# Substitutions in a minibinder against a Moraxellaceae acyl dehydratase

Target, an acyl dehydratase from Moraxellaceae: MSQTLDIKNLSIGMKADASHLITDTDVRAFAEVSKDYNPIHLDDDYAKSTSFGRRIAHGAMVASYFSSLFATKLPGPGCIYVAQETKFKKPVFIEDTVLVEIEVVDINIERKRVFFATRCLVNDVEVLSGKAEIYIP

Starting minibinder: GEELSPEEEALKERRARLQVEFMFLMGQAMLYIHKGDVPGFRKKYGAQWDQLLKEMAEAGMSPAMLS

In silico complex, binder last:
């Protein structure tokens, strides 16, 4: 059922995840939506000349997958994003598959707040870590 | 230690809220992009997105700051 879970039904240790293939099409669409046209994301020749050597995904695009996971799986639609801290650890390349994970690490029922550990992995290597605070009306 | 004026504290809080809204809207954008339905994203969130970009610019922020 894709409803927002009642905060009383959440438990520390609950988890959700999703995998996303990073495609050229998605990156170009994200550039259009975000208006972030940095050639490191869009131009193969430009990226080849950089220390990355290949085009990379927008960090914001990768991080945005936490938001969609909260909204679709845990706790589900209708939750409100209160805070996010992220640490970008490694670049994510076009054609990487990103595993996005969230885990409930604390719950404040009185304030209707749920706290998540958040991370992304590529080939079992953590590329992004952080934490999030979600409000459930 | 640092002491921020009320105006500086307000700006810091405003930027934090704008960053969170940006993360939310980008997450929605990716859901619609993945479905091949960018027009649907624009219909549902276009006005909110346009307002967000305006407010971020006023607060001295840009989407690239998250990259």
């Amino acid at each position: 059922m894709s409803q927002t879970l009642d905060i009383k039904n959440l438990s520390i240790g609950m988890k959700a995840d999703a995998s996303h293939l990073i495609t050229d099409t998605d990156v170009r669409a994200f550039a259009e939506v975000s208006k972030d046209y940095n050639p490191i994301h869009l131009d193969d020749d430009y990226a080849k000349s950089t220390s990355f050597g290949r085009r990379i995904a927008h960090g914001a695009m990768v991080a945005s997958y936490f938001s969609s996971l909260f909204a679709t799986k845990l706790p589900g639609p209708g939750c409100i994003y209160v805070a996010q801290e992220t640490k970008f650890k490694k670049p994510v390349f076009i054609e990487d598959t990103v595993l996005v994970e969230i885990e409930v690490v604390d719950i404040n029922i009185e304030r209707k707040r749920v706290f998540f550990a958040t991370r992304c992995l590529v080939n079992d290597v953590e590329v992004l870590s952080g934490k999030a605070e979600i409000y459930i009306p | 230690g640092e002491e921020l004026s009320p105006e500086e504290e307000a700006l810091k809080e405003r930027r934090a809220r704008l960053q969170v809204e940006f993360m939310f809207l980008m997450g929605q954008a990716m859901l619609y992009i993945h479905k091949g339905d960018v027009p649907g994203f624009r219909k549902k969130y276009g006005a909110q997105w346009d307002q967000l970009l305006k407010e971020m610019a006023e607060a001295g922020m840009s989407p690239a700051m998250l990259s």

All structures and outcomes here are computed predictions, not laboratory measurements.

## 1. M26W

Due to M26W, the predicted interaction was severely undermined. In the starting design, M26 on the binder's first helix lay against target F30; with tryptophan there, the binder could not be placed reliably. A rigid indole probably did not fit where a flexible methionine had. The starting design was kept.

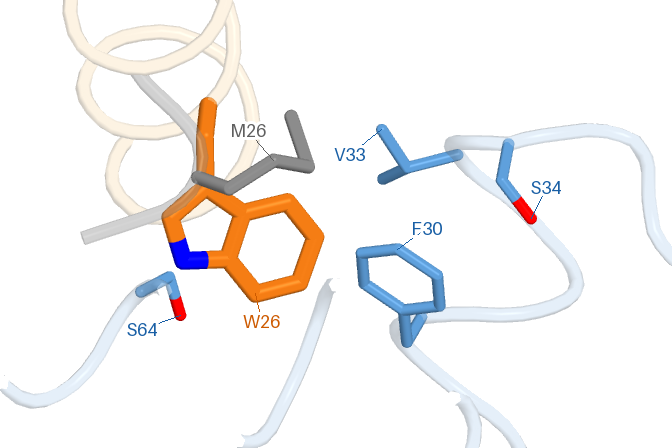
M26W, with the old side chain in gray, the new one in orange, and target F30, V33, S34 and S64 in blue. Each close-up shows one of several predicted models, with close polar atoms joined by dashes; the text counts only contacts that most of the models share.

## 2. L66H

In the model, L66H left the interface about as strong as before. In the binder's C-terminal loop, leucine had touched target A60, whereas histidine leaned on target F88. Elsewhere, binder M26 reached target A60, and binder W49 lost its hydrogen bond to the backbone of target V33. These shifts may have offset one another, and the variant was set aside.

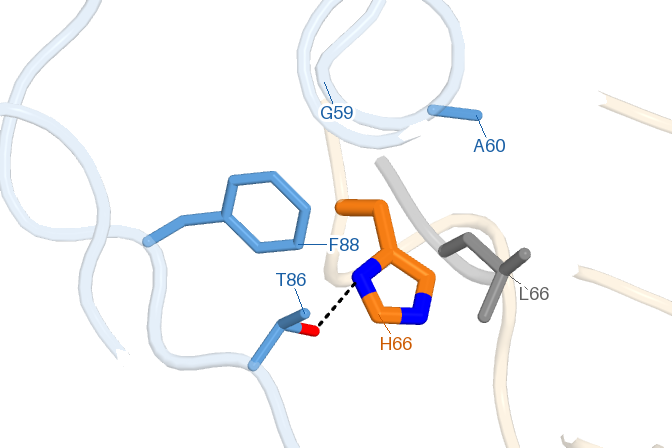
L66H beside target G59, A60, T86 and F88.

## 3. F24Y

The prediction for F24Y was a neutral change. F24, on the binder's first helix, had no consistent contact with the target, and tyrosine only grazed target S67 and Y81. The added hydroxyl apparently found little to do at this edge of the interface, and it was not retained.

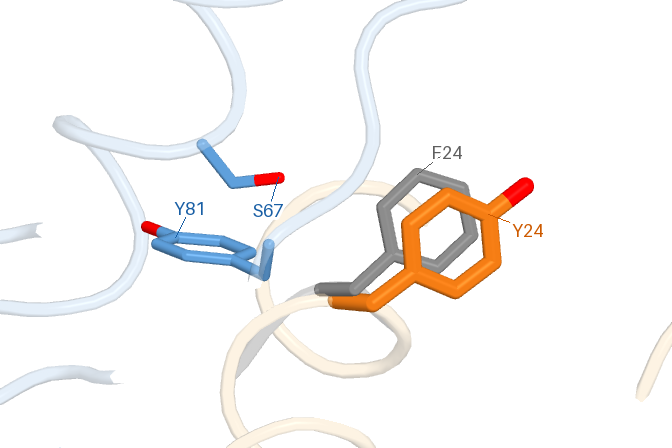
F24Y near target S67 and Y81.

## 4. R42K/L66H

Due to R42K/L66H, the predicted interaction was reinforced. On the binder's second helix, R42 had lacked a steady partner, but lysine lay against target E32 and formed a salt bridge with it. In the binder's loop, H66 gave up leucine's contact with target A60 and only brushed H41, A57 and G59, while binder M65 settled onto target A60 and F88.

Since L66H alone had been neutral, the gain probably came from the lysine's charge pairing, by itself or together with the rearranged loop. This variant became the best design so far, and both substitutions were carried forward.

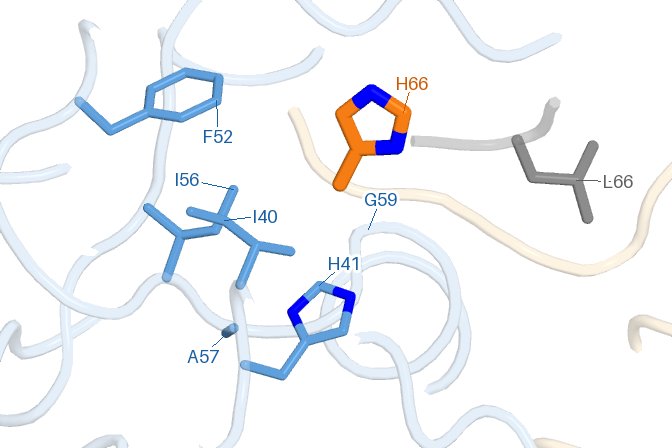
L66H, with the old binder laid onto the new pose, near target I40, H41, F52, I56, A57 and G59.

## 5. F41V/S67L

The model indicated that F41V/S67L weakened the interface. Valine on the binder's second helix still met target V33, as phenylalanine had, and the terminal leucine rested on target F52, which serine had only skimmed. However, binder V38 lost contact with target V33, and binder M65 with target F88. The smaller valine may have supported the helix less well, or leucine may have displaced the loop. Neither was kept.

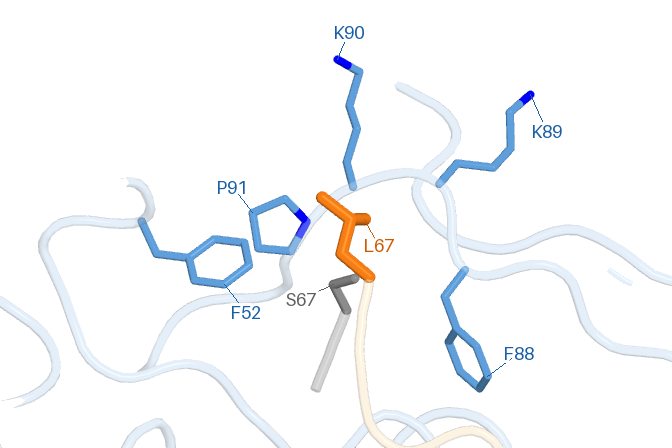
S67L with target F52, F88, K89, K90 and P91.

## 6. M30V

For M30V, the computed result was a setback. M30 on the binder's first helix had reached target F30, M61 and Y65. Valine kept the aromatic partners but met target S64 instead of M61, and binder I33 lost touch with target V33. A short, branched side chain seemed to fill this hydrophobic patch less well, so methionine stayed.

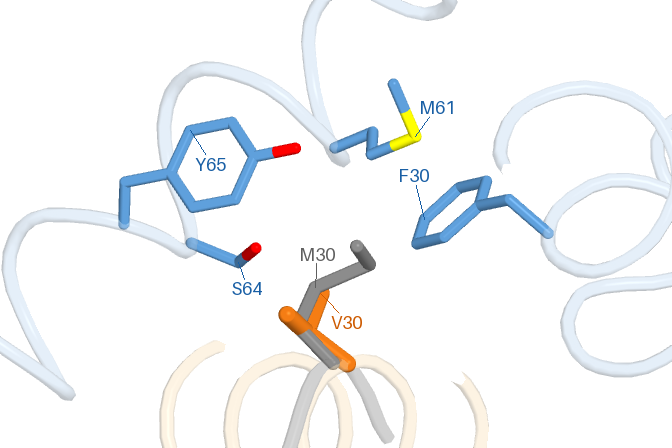
M30V among target F30, M61, S64 and Y65.

## 7. I33R/D50R

With I33R/D50R, the predicted interaction was greatly undermined, and no dependable pose emerged. I33 on the binder's first helix had covered target A29, F30 and V33, while D50 on its second helix had formed a salt bridge with target K35. One arginine would bring charge to a nonpolar patch, and the other would face a like charge. Either could have been responsible, and both were dropped.

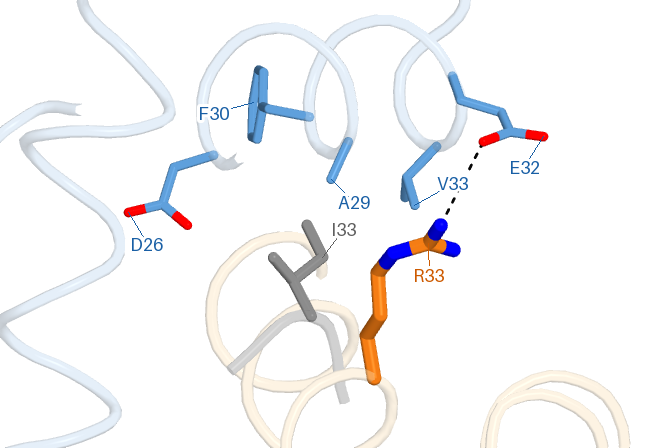
I33R with target D26, A29, F30, E32 and V33.

## 8. G27S/H34V

According to the model, G27S/H34V weakened the interface. Both positions lay on the binder's first helix. Serine made a hydrogen bond to target S67, which glycine had hardly touched. Valine, however, lost both the packing and the hydrogen bond that histidine had made with target Y65. That loss plausibly outweighed the new bond, although serine might also have crowded a close approach. The pair was discarded.

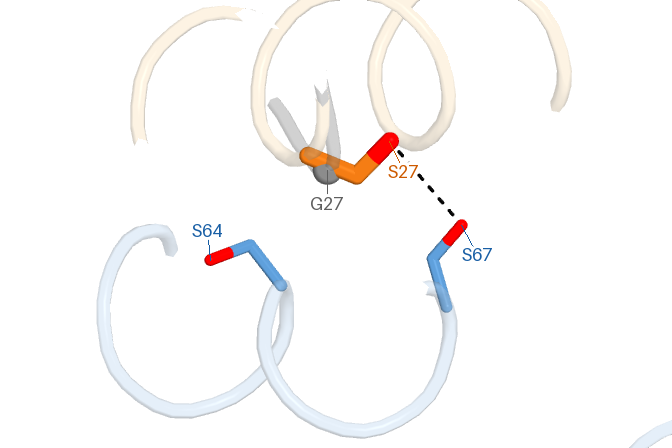
G27S beside target S64 and S67.

## 9. D50W

D50W was predicted to be a setback. Tryptophan lay against target K35 but could not replace aspartate's salt bridge, and binder A29 and I33 both lost contact with target V33. The bulky ring may have disturbed the neighboring packing, so the missing charge need not have been the cause. D50 was retained.

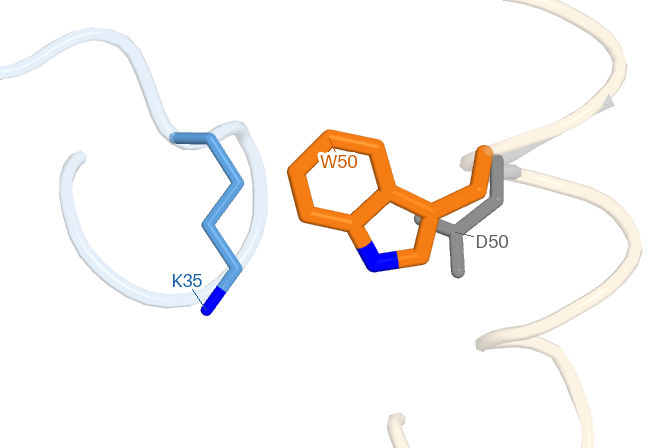
D50W next to target K35.

## 10. G27A/M65F

Due to G27A/M65F, the modelled interaction was undermined. Alanine, like glycine, only grazed target S64 and S67. Phenylalanine in the binder's loop kept methionine's contacts with target A60 and F88 and added G59, while binder M26 reached target A60. These contacts did not explain the decline, and neither substitution was adopted.

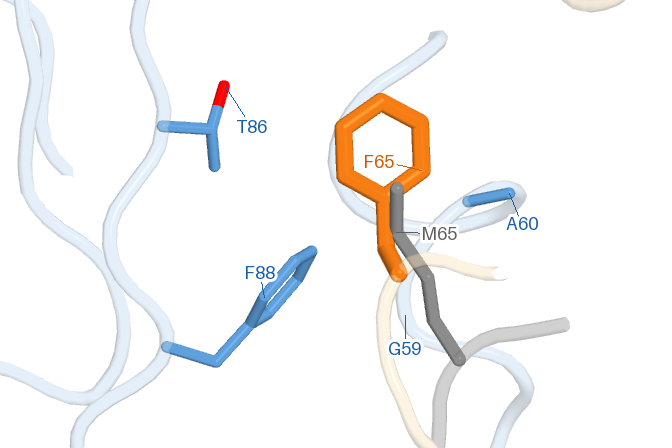
M65F with target G59, A60, T86 and F88.

## 11. W49V

In the model, W49V greatly strengthened the interface. Tryptophan on the binder's second helix had rested on target S34 and hydrogen-bonded to the backbone of V33 and S34. Valine only skimmed target V33, and binder I33 and V38 also lost contact with that residue, but binder M26 now reached target S34.

The contacts alone did not account for so large a gain. Removing a bulky ring may have let the helices seat more comfortably, repaying the lost hydrogen bonding. W49V joined R42K/L66H in the best design so far.

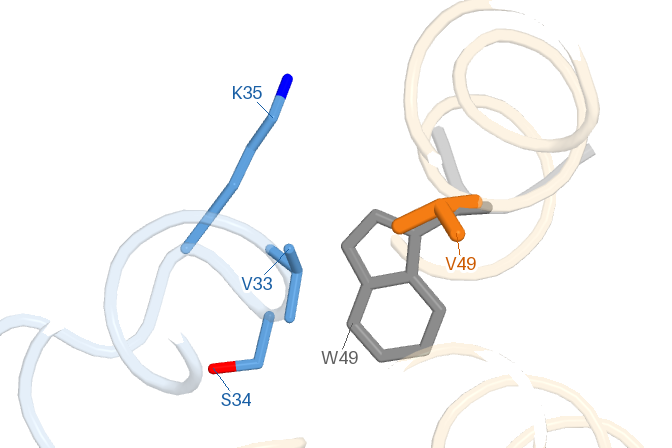
W49V beside target V33, S34 and K35.

## 12. F24W/D50A

The computed result for F24W/D50A was a neutral change. Tryptophan, like phenylalanine, scarcely reached target S67. Alanine gave up the salt bridge to target K35, and a backbone hydrogen bond appeared between binder M23 and target S67. The salt bridge thus seemed dispensable in this setting, although compensation was possible. The variant was not carried forward.

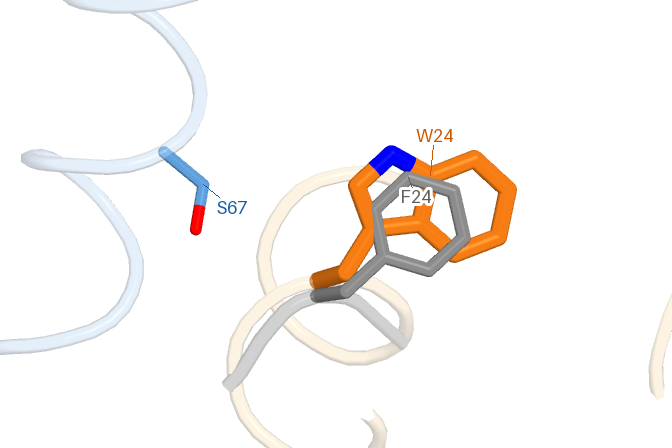
F24W near target S67.

## 13. M23Q

With M23Q, the predicted interaction was essentially undisturbed. Methionine on the binder's first helix had touched target A60, A63 and Q84; glutamine retained A63 and Q84. Its similar length probably sufficed on this partly polar surface. The best design so far kept M23.

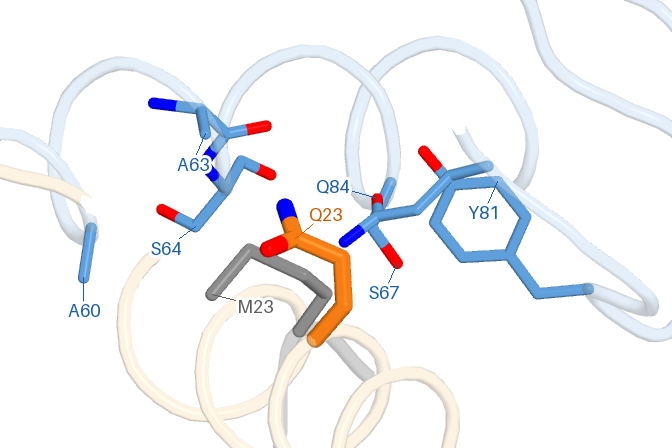
M23Q among target A60, A63, S64, S67, Y81 and Q84.

## 14. I33F/F41Q

The model indicated that I33F/F41Q sharply weakened the interface, leaving the binder without a credible placement. Binder I33 had fitted against target D26, A29 and F30, and binder F41 against target V33. The new ring may have been too large for the first site, or glutamine too polar for the second. Both were rejected.

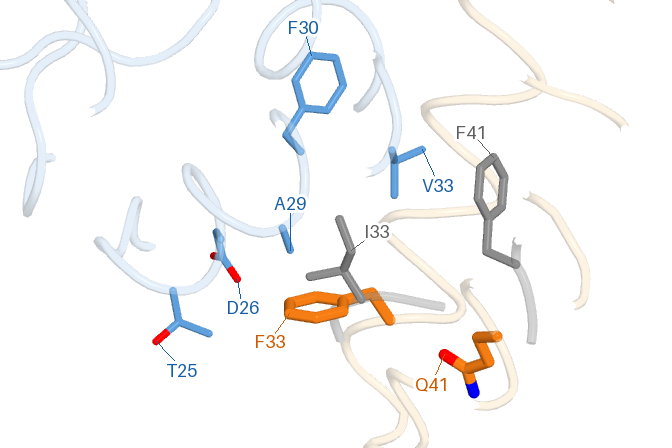
I33F/F41Q with target T25, D26, A29, F30 and V33.

## 15. F24I/S67A

For F24I/S67A, the prediction was little change. Isoleucine lay against target Y81, whereas phenylalanine had only brushed target S67. At the binder's terminus, alanine lost serine's faint contact with target G59. Both positions appeared peripheral, and the best design so far stood.

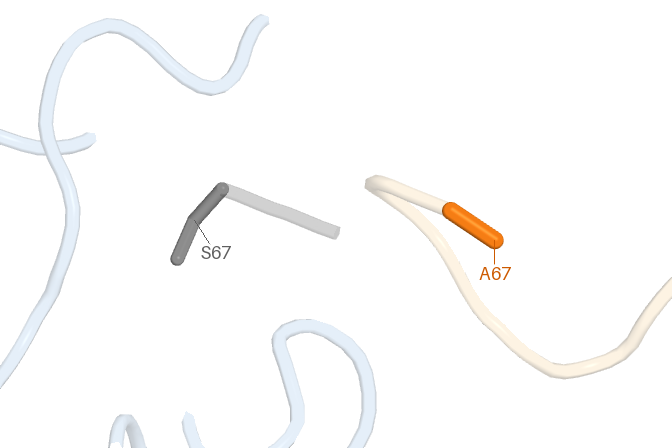
S67A, with the old binder laid onto the new pose and no target residue close enough to be drawn.

## 16. I33K/D50I

Due to I33K/D50I, the predicted interaction was severely undermined, and the complex could not be modelled reliably. Lysine replaced the isoleucine that had rested on target D26, A29 and F30, while D50I removed the charge paired with target K35. Because losing that salt bridge had been tolerated in variant 12, lysine was the likelier cause, though it was not tested alone. The pair was dropped.

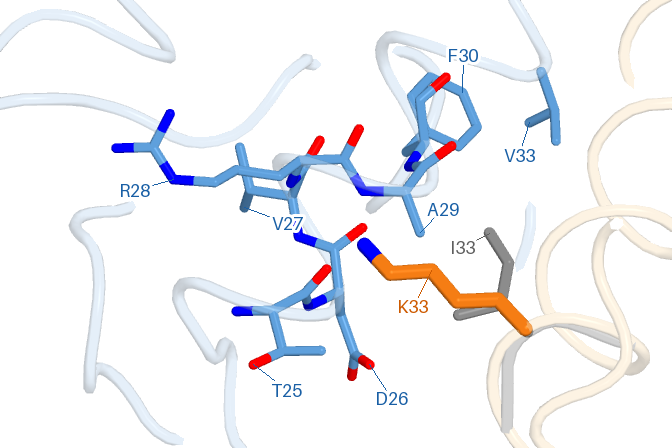
I33K, with the variant laid onto the earlier design's pose, near target D26, A29, F30 and V33.

## 17. A29E/L31H

According to the model, A29E/L31H greatly weakened the interface, and no trustworthy pose remained. On the binder's first helix, A29 had sat against target V33, and L31 had just reached target S68. A larger, charged glutamate would probably fit poorly against valine, but histidine could also have contributed. Neither was kept.

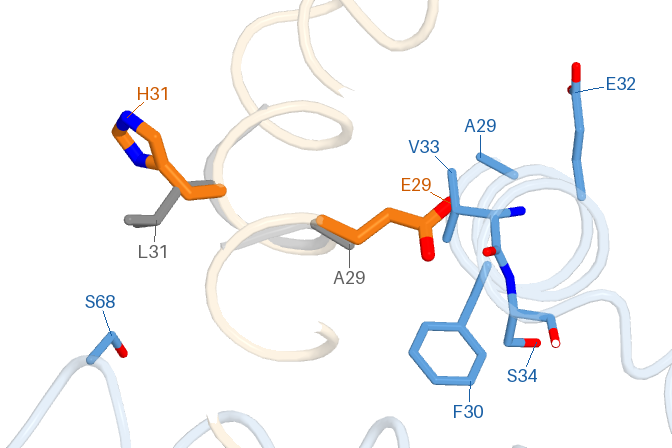
A29E/L31H, with the variant laid onto the earlier design's pose, near target A29, F30, E32, V33, S34 and S68.

## 18. M30I/V38K

M30I/V38K was predicted to be a large setback. Isoleucine retained target M61 and Y65 but lost F30. On the binder's second helix, lysine pressed against target A29, E32 and V33, which valine had only grazed, and formed a salt bridge with E32. Meanwhile, binder H34 lost its hydrogen bond to target D26. As with M30V, a branched replacement may have lacked methionine's reach, although the lysine could have shared responsibility. The variant was rejected.

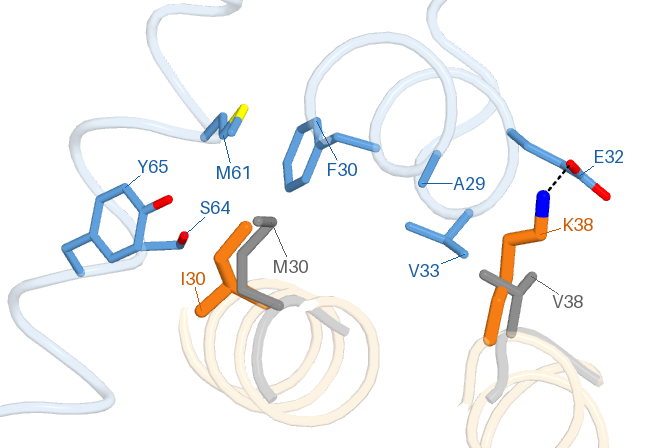
M30I/V38K with target A29, F30, E32, V33, M61, S64 and Y65.

## The resulting design and the target's preferences

The best design overall was variant 11, carrying R42K/W49V/L66H. It ranked far above the start, and its interface was predicted with confidence.

Final sequence: GEELSPEEEALKERRARLQVEFMFLMGQAMLYIHKGDVPGFKKKYGAQVDQLLKEMAEAGMSPAMHS

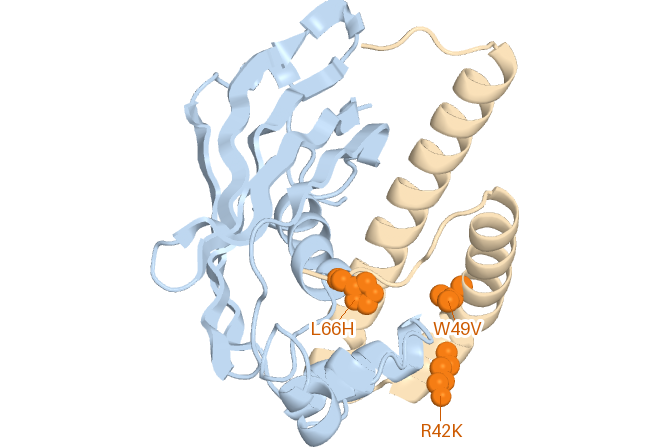
The whole final complex, with the target in pale blue, the binder in pale orange, and the side chains of R42K/W49V/L66H as orange spheres.

The predictions favored a largely nonpolar face on the binder's first helix. At its center, the flexible M26 lay on target F30 and S34, and M30 on target F30, M61 and Y65. The small binder A29 met target V33, and the aliphatic I33 covered target D26, A29 and F30. Beside them, binder H34 supplied hydrogen bonds to target D26 and Y65. Farther along the face, binder V20 met target Y81 and A83, binder F22 met target A60, and binder M23 met target A60, A63 and Q84. Position 23 also accepted glutamine, and position 24 tolerated several side chains.

On the second helix, the favored design had phenylalanine at 41 against target V33, lysine at 42 paired with target E32 and, above all, a compact valine instead of tryptophan at 49. Binder D50 and L53 engaged target K35, although that salt bridge appeared optional.

The predictions argued against tryptophan at binder positions 26, 49 and 50, and against shorter, branched residues at 30. Paired substitutions suggested, less certainly, avoiding charge at 29, charge or an aromatic ring at 33, and replacement of G27, H34 or F41. Overall, they favored a well-fitted hydrophobic surface around target F30 over added contacts at the margins.